# Changes to an antibody Fv against a Rieske domain-containing protein

The target, a Rieske domain-containing protein from Pseudomonadota: MDKKQAASEWIRVCNITEIPDDMGFKLQIENDYAIAAFRVGQEYFVVEDKCTHGAASLSEGFIEGFEIECPFHGGKFDLRSGKPTAFPCTLSIQTHEVRIEENALYALIYLDKIQPENNDR

The starting Fv, with heavy chain (HC) and light chain (LC) each numbered sequentially: VH: EVQLVESGGGLVQPGGSLRLSCAASGFDFYRAQIHWVRQAPGKGLEWVAYILVKVGTSDYADSVKGRFTISADTSKNTAYLQMNSLRAEDTAVYYCSRLPYDGEDNSLKAYWGQGTLVTVSS VL: DIQMTQSPSSLSASVGDRVTITCRASQAIGNDLAWYQQKPGKAPKLLIYAADKLQSGVPSRFSGSGSGTDFTLTISSLQPEDFATYYCQSTYGKLTFGQGTKVEIK

Folding the sequences together gives this model.
């Protein structure tokens, strides 16, 4: 589906100190959409929290380099691109552009993820 | 070699309490998810609860919510099922299990303990 | 919660028969479906994971198929050691089991 110039909004995710070293920080949004924030070295990433393979939370998974491993079945994604890097994950997860202002992490979220009625995945 | 050993089963009166243990070895317990599955005499398998050991996230079947609590102790590589307000319908063999895996690396296999019998009877 | 409905509840078959067991989920679960075999007095044994992937050490006469809501376990040529009860299990969300299918050898 080609999104014609989808409207989006920066939202505050958390203070960067709230992101654990060994897991993600989860933020629940509208429409059963949640995001997970990760810190790898000096870099920050925000991706959708739900594993595309199943009903697992990636914020509860295992970080190795720039990969996040799903805690249930061992599938993996690249945090930079959202692409699956290990079976059983075969579909990409949504990534979100990030910005840090005054030690707060912000993520750019499409409005269809934060408005009622659209659970398109 | 992966092992899961259940213990703590026995005879208990209705309304009583019992704690089951699942001692794990041969895998990284911290990264594991541990499940309890029960089977009443002559009946099918019923999932009871799971825990993600690292974070403590857990969930329960509706039949046991509010009465059973799953927990884990990483220092002992052991998961527990605390069963309170026991009823006759809780009579079953209780298995602890590690989730069936479906990754390309078949090293993450489903493992089951031998089961421990819980009998709830006057 | 996902309900898993197996069919049939029981069947009788002869050695060499093709046996088919079906499982239906109350909502789409992708390929997050496992099949187990259980013999009396024993813990369940994983046969199939991810709907159609054969667990190591399981004979090739076992196969799984399906996705979404409808799944099938097939035994291509029934053997005497296949007398058992078979369960499907959703591995999506809560790990719900089907009610079981007892396979009896005539």
């Amino acid at each position: 589906m080609d999104k014609k110039q989808a409207a989006s909004e920066w939202i505050r995710v958390c203070n960067i100190t709230e992101i654990p070293d060994d897991m993600g920080f989860k933020l629940q949004i509208e429409n059963d959409y949640a995001i997970a924030a990760f810190r790898v070295g000096q870099e920050y990433f925000v991706v959708e929290d739900k594993c595309t393979h199943g009903a697992a939370s990636l914020s509860e998974g295992f970080i190795e380099g720039f990969e996040i491993e799903c805690p249930f079945h061992g599938g993996k994604f690249d945090l930079r691109s959202g692409k699956p890097t290990a079976f059983p994950c075969t579909l990409s997860i949504q990534t979100h552009e990030v910005r840090i202002e005054e030690n707060a992490l912000y993520a750019l979220i499409y409005l269809d993820k934060i408005q009622p009625e659209n659970n398109d995945r | 070699e992966v092992q899961l050993v259940e213990s703590g089963g026995g005879l208990v009166q209705p309304g009583g309490s019992l704690r089951l243990s699942c001692a794990a070895s041969g895998f990284d317990f911290y990264r594991a998810q541990i499940h309890w599955v029960r089977q009443a005499p002559g009946k099918g398998l019923e999932w009871v609860a799971y825990i993600l050991v690292k974070v403590g996230t857990s969930d329960y079947a509706d039949s046991v919510k509010g009465r059973f609590t799953i927990s884990a102790d990483t220092s002992k590589n052991t998961a527990y099922l605390q069963m309170n307000s026991l009823r006759a319908e809780d009579t079953a063999v209780y298995y602890c299990s590690r989730l069936p895996y479906d990754g390309e690396d078949n090293s993450l296999k489903a493992y089951w303990g031998q089961g421990t019998l819980v009998t709830v009877s006057s | 919660d996902i309900q898993m409905t197996q069919s049939p509840s029981s069947l009788s078959a002869s050695v060499g028969d093709r046996v088919t067991i079906t499982c239906r989920a109350s909502q789409a679960i992708g390929n997050d479906l496992a099949w187990y075999q259980q013999k009396p007095g024993k813990a369940p044994k994983l046969l199939i994971y991810a709907a159609d992937k054969l667990q190591s050490g399981v004979p090739s006469r076992f196969s799984g198929s399906g996705s979404g809501t409808d799944f099938t376990l097939t035994i291509s040529s029934l053997q005497p050691e296949d007398f058992a009860t078979y369960y499907c299990q959703s591995t999506y969300g809560k790990l719900t089991f089907g009610q079981g299918t007892k396979v009896e050898i005539k």

All structures here are computed, so every effect on binding is a prediction, not a measurement.

## HC T57G

In the starting design, our first reference, HC T57 of CDR-H2 hydrogen-bonds to and rests against target E60. Changing it to glycine is expected to reduce affinity. The variant cannot be placed reliably on the target, probably because glycine offers the glutamate neither a hydroxyl nor a packing surface.

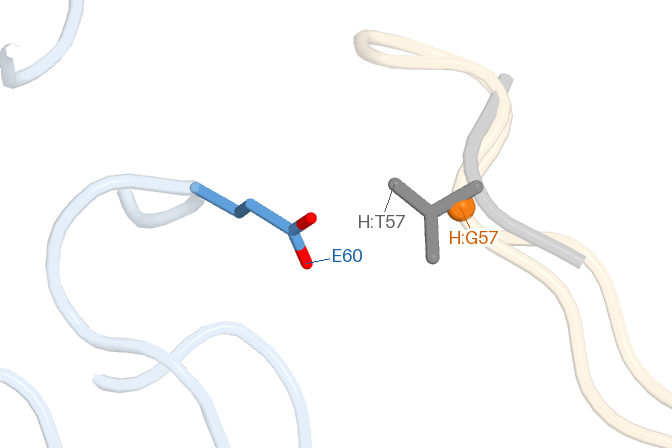
HC T57G near target E60, with the old side chain gray, the new one orange and target residues blue. Here and below, any dashes link polar atoms that lie close in one sampled model; some don't hold up in repeat predictions, and the text doesn't count them.

## HC Y50P

HC Y50, also in CDR-H2, lies against target F72. Proline here is predicted to be strongly deleterious, and the binding mode becomes uncertain. Losing the aromatic contact is one likely cause; proline may also distort the backbone.

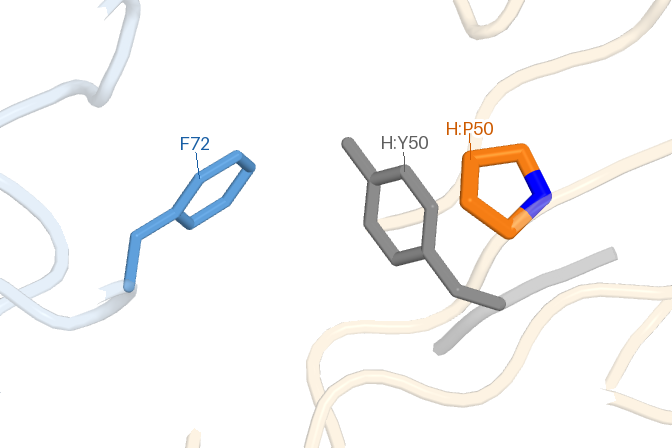
HC Y50P beside target F72.

## LC D32T

LC D32 in CDR-L1 forms a hydrogen bond with target H53. The change to threonine is expected to enhance affinity, making this variant the reference. LC T32 nestles against target H53 and H73, suggesting that compact packing suits these histidines. Elsewhere, LC Y92 gains a backbone-to-backbone hydrogen bond with target A55, while HC Q33 loses its bond to the backbone of target F72.

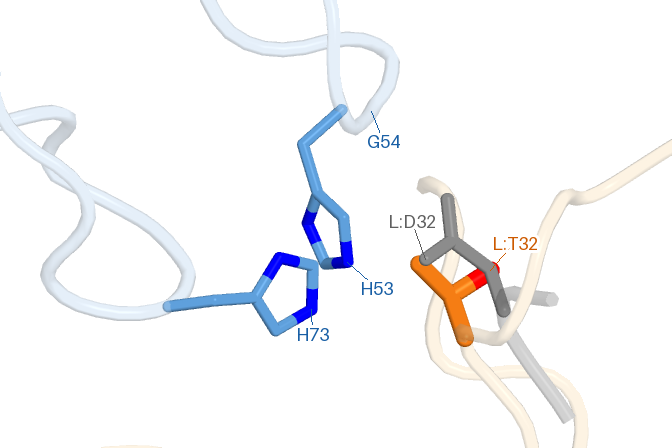
LC D32T with target H53, G54 and H73.

## LC T32S

Serine keeps the hydroxyl of LC T32, the residue touching target H53 and H73, but drops its methyl group. A large reduction in affinity is expected, and no dependable pose emerges. Threonine's advantage therefore seems to lie in its branched shape more than in its hydroxyl.

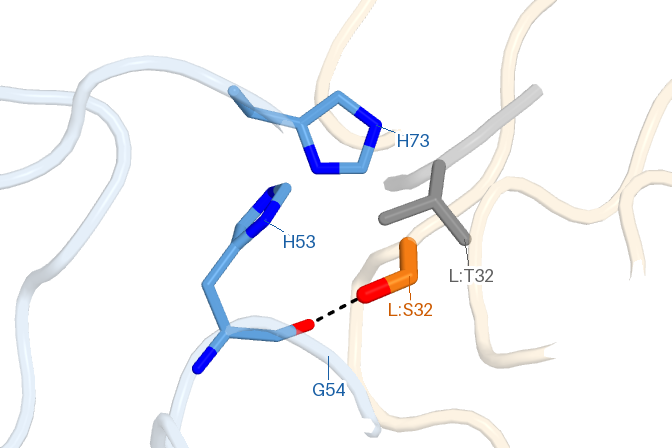
LC T32S with target H53, G54 and H73.

## HC G103N and LC T91D

HC G103 in CDR-H3 only grazes target H73, to which LC T91 in CDR-L3 makes a backbone hydrogen bond. Changing them to asparagine and aspartate, respectively, is predicted to be beneficial, and both enter the reference.

HC N103 just brushes target F87. LC D91 keeps the backbone bond and adds packing and further hydrogen bonding with target H73. A carboxylate is a plausible partner for histidine, but neither change is tested alone, so the credit cannot be assigned.

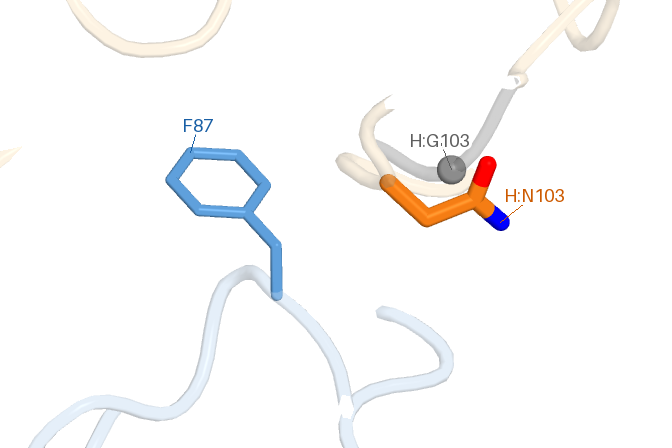
HC G103N near target F87.

## LC D91L

Leucine replaces LC D91, which both hydrogen-bonds to and presses against target H73. This is predicted to be highly deleterious, leaving the complex poorly defined. Leucine has a similar branching pattern but no side-chain oxygen, so the site may need a small polar residue.

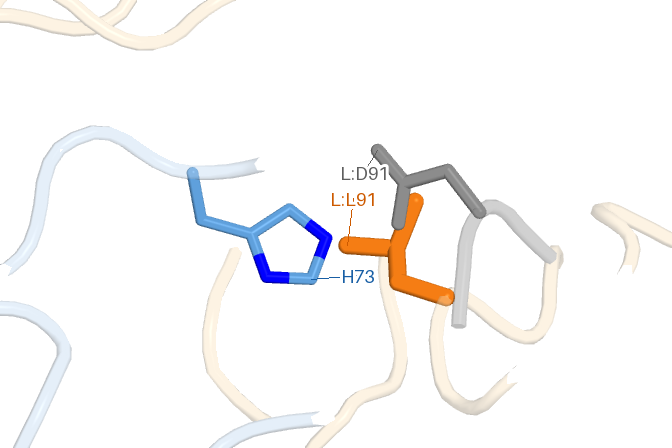
LC D91L beside target H73.

## HC L52M and HC D102E

In the reference, HC L52 of CDR-H2 contacts target E60, P71 and F72. HC D102 of CDR-H3 touches target P88 and shares a backbone hydrogen bond with target H73. Methionine at 52 together with glutamate at 102 is expected to reduce affinity, so neither is kept.

HC M52 retains target E60 and P71 but loses F72. HC E102 keeps the backbone bond and shifts from target P88 to F87. Either rearrangement could be responsible.

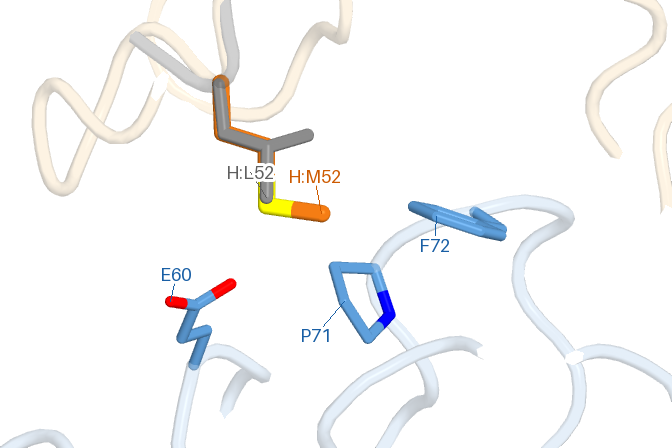
HC L52M with target E60, P71 and F72.

## HC L52I

Isoleucine, an isomer of leucine, takes over the position where HC L52 meets target E60, P71 and F72. The prediction is that this change is deleterious. HC I52 reaches only target P71, which suggests that hydrophobicity is not enough and the position of the branch matters.

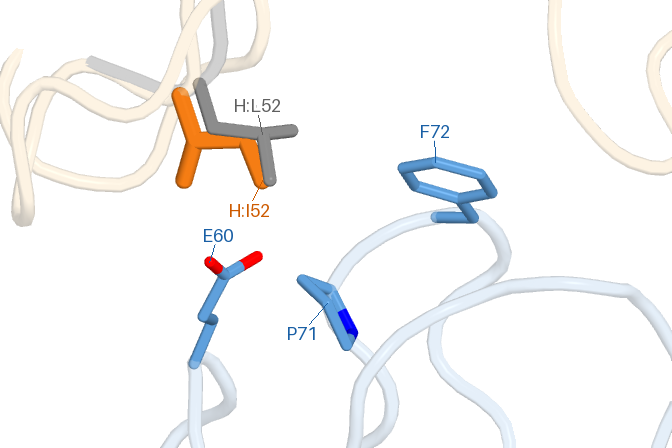
HC L52I with target E60, P71 and F72.

## HC L52V and LC D91E

Valine shortens HC L52, which spans target E60, P71 and F72, while glutamate lengthens LC D91, a partner of target H73. Together they are expected to reduce affinity sharply, and the pose is unreliable. Valine may fall short and glutamate may overshoot, but their effects cannot be separated.

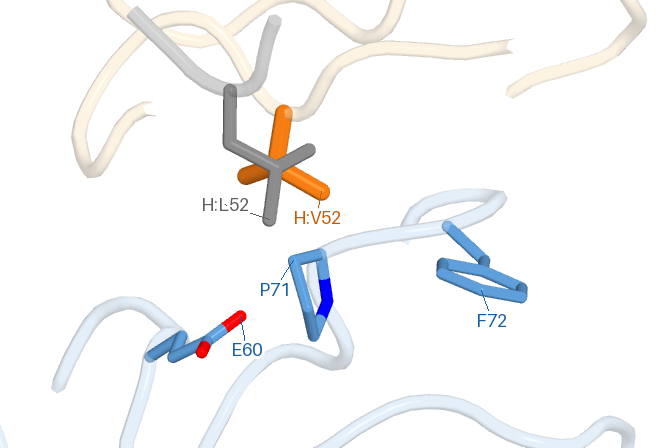
HC L52V with target E60, P71 and F72.

## HC Q33E

HC Q33 in CDR-H1 sits against target F72. Glutamate, nearly identical in shape, is predicted to be severely deleterious. No trustworthy placement is found, possibly because a negative charge is costly to bury beside a phenyl ring.

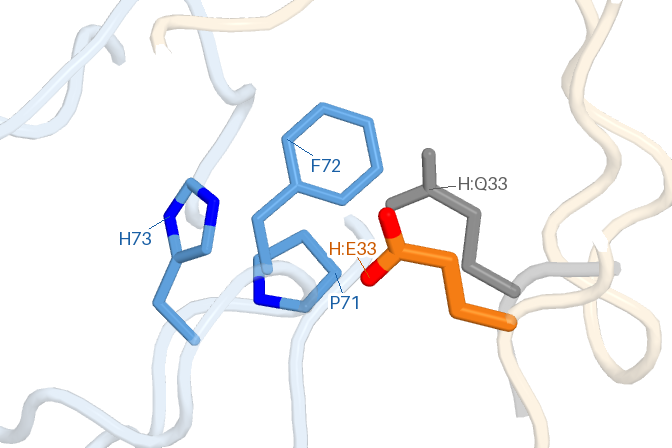
HC Q33E with target P71, F72 and H73.

## HC L52T

Threonine now replaces HC L52 at its contact with target E60, P71 and F72. Expect a large reduction in affinity: the modeled complex no longer settles into a clear arrangement. Threonine branches close to the backbone, like isoleucine and valine, and is also polar, so it probably fills leucine's space poorly.

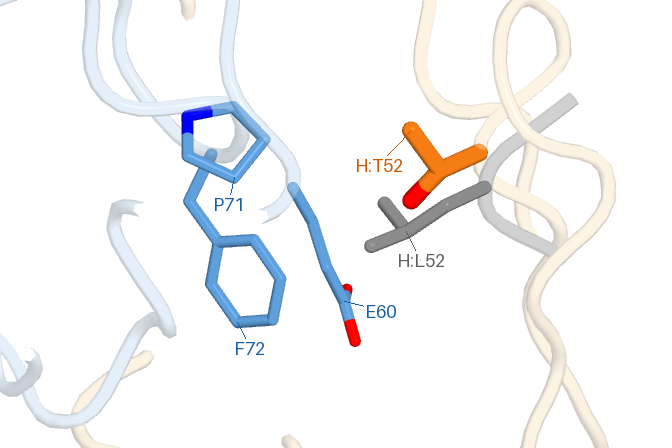
HC L52T with target E60, P71 and F72.

## HC V55F

HC V55 in CDR-H2 leans on target M23 and E60. Enlarging it to phenylalanine is predicted to be strongly deleterious. The ring touches the same residues, but neighboring HC K54 loses its hydrogen bond to the backbone of target G61. The extra bulk may displace the loop, though the contacts hardly explain so large an effect.

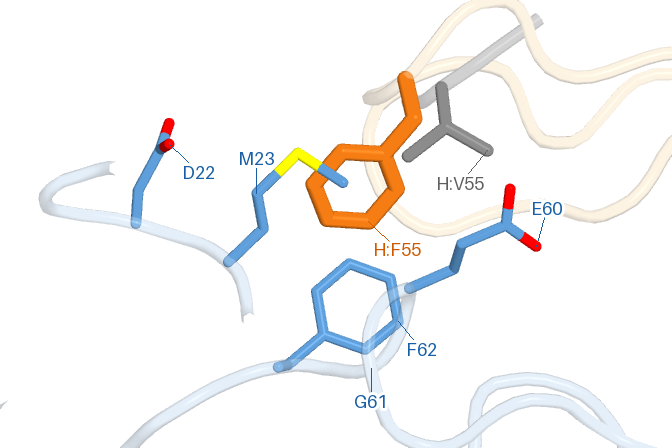
HC V55F with target D22, M23, E60, G61 and F62.

## LC G93P

LC G93 in CDR-L3 makes only glancing contact with target A55 and F72. With proline here, affinity is expected to be reduced.

LC P93 still skims target A55, but other contacts disappear: the packing of LC T32 with target H53, and the backbone hydrogen bonds from LC D91 to target H73 and from LC Y92 to target A55. Glycine probably allows a loop shape that proline cannot adopt.

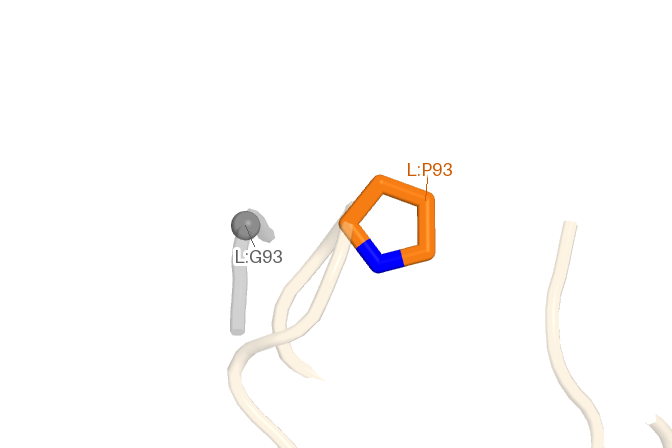
LC G93P, with the old binder laid onto the new pose and no target residue close enough to draw.

## HC R31F

In the reference, HC R31 of CDR-H1 lies along target F62 and forms salt bridges with target E64 and E69. Phenylalanine in its place is expected to reduce affinity greatly, and the docking becomes uncertain. A ring might still meet target F62, but it cannot pair with the glutamates, which likely explains the loss.

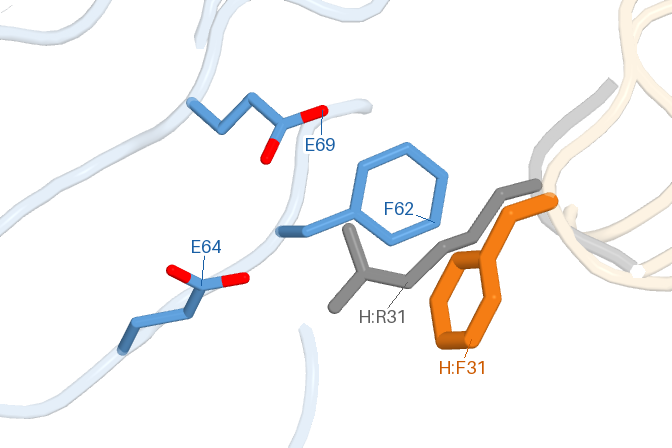
HC R31F, laid onto the earlier design's pose, with target F62, E64 and E69.

## HC P100R

HC P100 in CDR-H3 has only marginal contact with target H73. Arginine here is predicted to be strongly beneficial, and the variant becomes the reference.

HC R100 forms a salt bridge with target E69. Next door, HC Y101 leaves target G74, settles against target F87 and P88, and gains a backbone-to-backbone hydrogen bond with target H73. The gain plausibly combines charge pairing with a loop freed from proline's constraint.

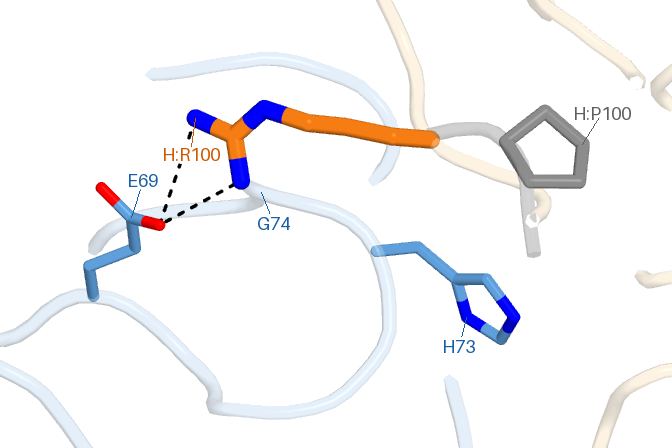
HC P100R with target E69, H73 and G74.

## HC L52F and HC Y101R

Phenylalanine replaces HC L52, which touches target E60, P71 and F72. Arginine replaces HC Y101, which contacts target H73, F87 and P88 and bonds to the H73 backbone. The pair is predicted to be highly deleterious, gives no credible pose and is not kept. Crowding at HC 52 or lost aromatic packing at HC 101 could each account for this.

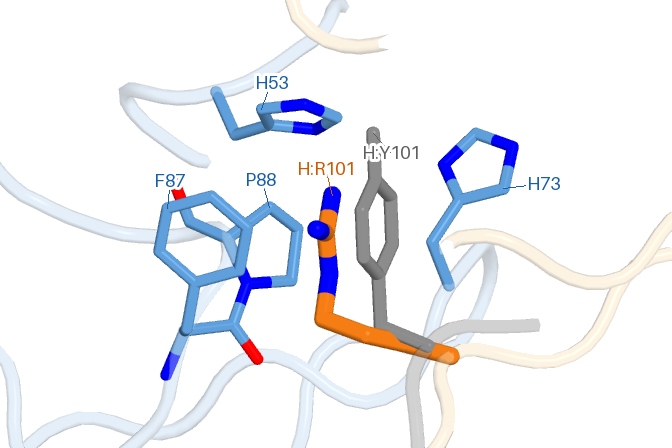
HC Y101R, laid onto the earlier design's pose, with target H53, H73, F87 and P88.

## The final design

The best design carries LC D32T, LC T91D, HC G103N and HC P100R: VH: EVQLVESGGGLVQPGGSLRLSCAASGFDFYRAQIHWVRQAPGKGLEWVAYILVKVGTSDYADSVKGRFTISADTSKNTAYLQMNSLRAEDTAVYYCSRLRYDNEDNSLKAYWGQGTLVTVSS VL: DIQMTQSPSSLSASVGDRVTITCRASQAIGNTLAWYQQKPGKAPKLLIYAADKLQSGVPSRFSGSGSGTDFTLTISSLQPEDFATYYCQSDYGKLTFGQGTKVEIK

Its predicted interface is confident, and it is expected to have much higher affinity than the start. In this model, LC T32 touches only target H53, and LC D91 retains packing with target H73 without the earlier hydrogen bonds.

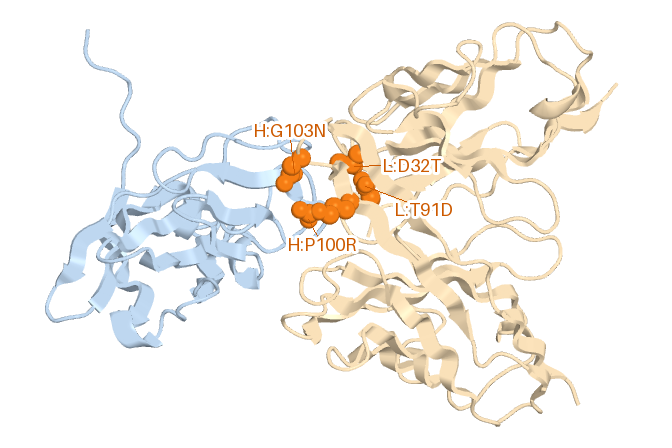
The final complex, with the target pale blue, the binder pale orange and side chains that differ from the start as orange spheres.

## What the target asks of a binder

The predictions favor positive charge facing target E64 and E69, supplied by HC R31 and R100. Around target F72 they favor uncharged packing: aromatic HC Y50, glutamine at HC 33 and leucine at HC 52, where every variant with a replacement fares worse. Target E60 is best served by the hydroxyl of HC T57, with compact HC V55 alongside and HC K54 reaching the backbone of target D22 and G61.

At target H53 and H73, the models prefer threonine at LC 32 and a short polar residue such as aspartate at LC 91. HC Y101 covers target H73, F87 and P88, and LC Y92 lies across target H53 to A55, though neither tyrosine is changed on its own.

The predictions argue against proline at HC 50, HC 100 or LC 93, negative charge at HC 33, phenylalanine at HC 31 or 55, leucine at LC 91, and trimming the threonines at HC 57 or LC 32.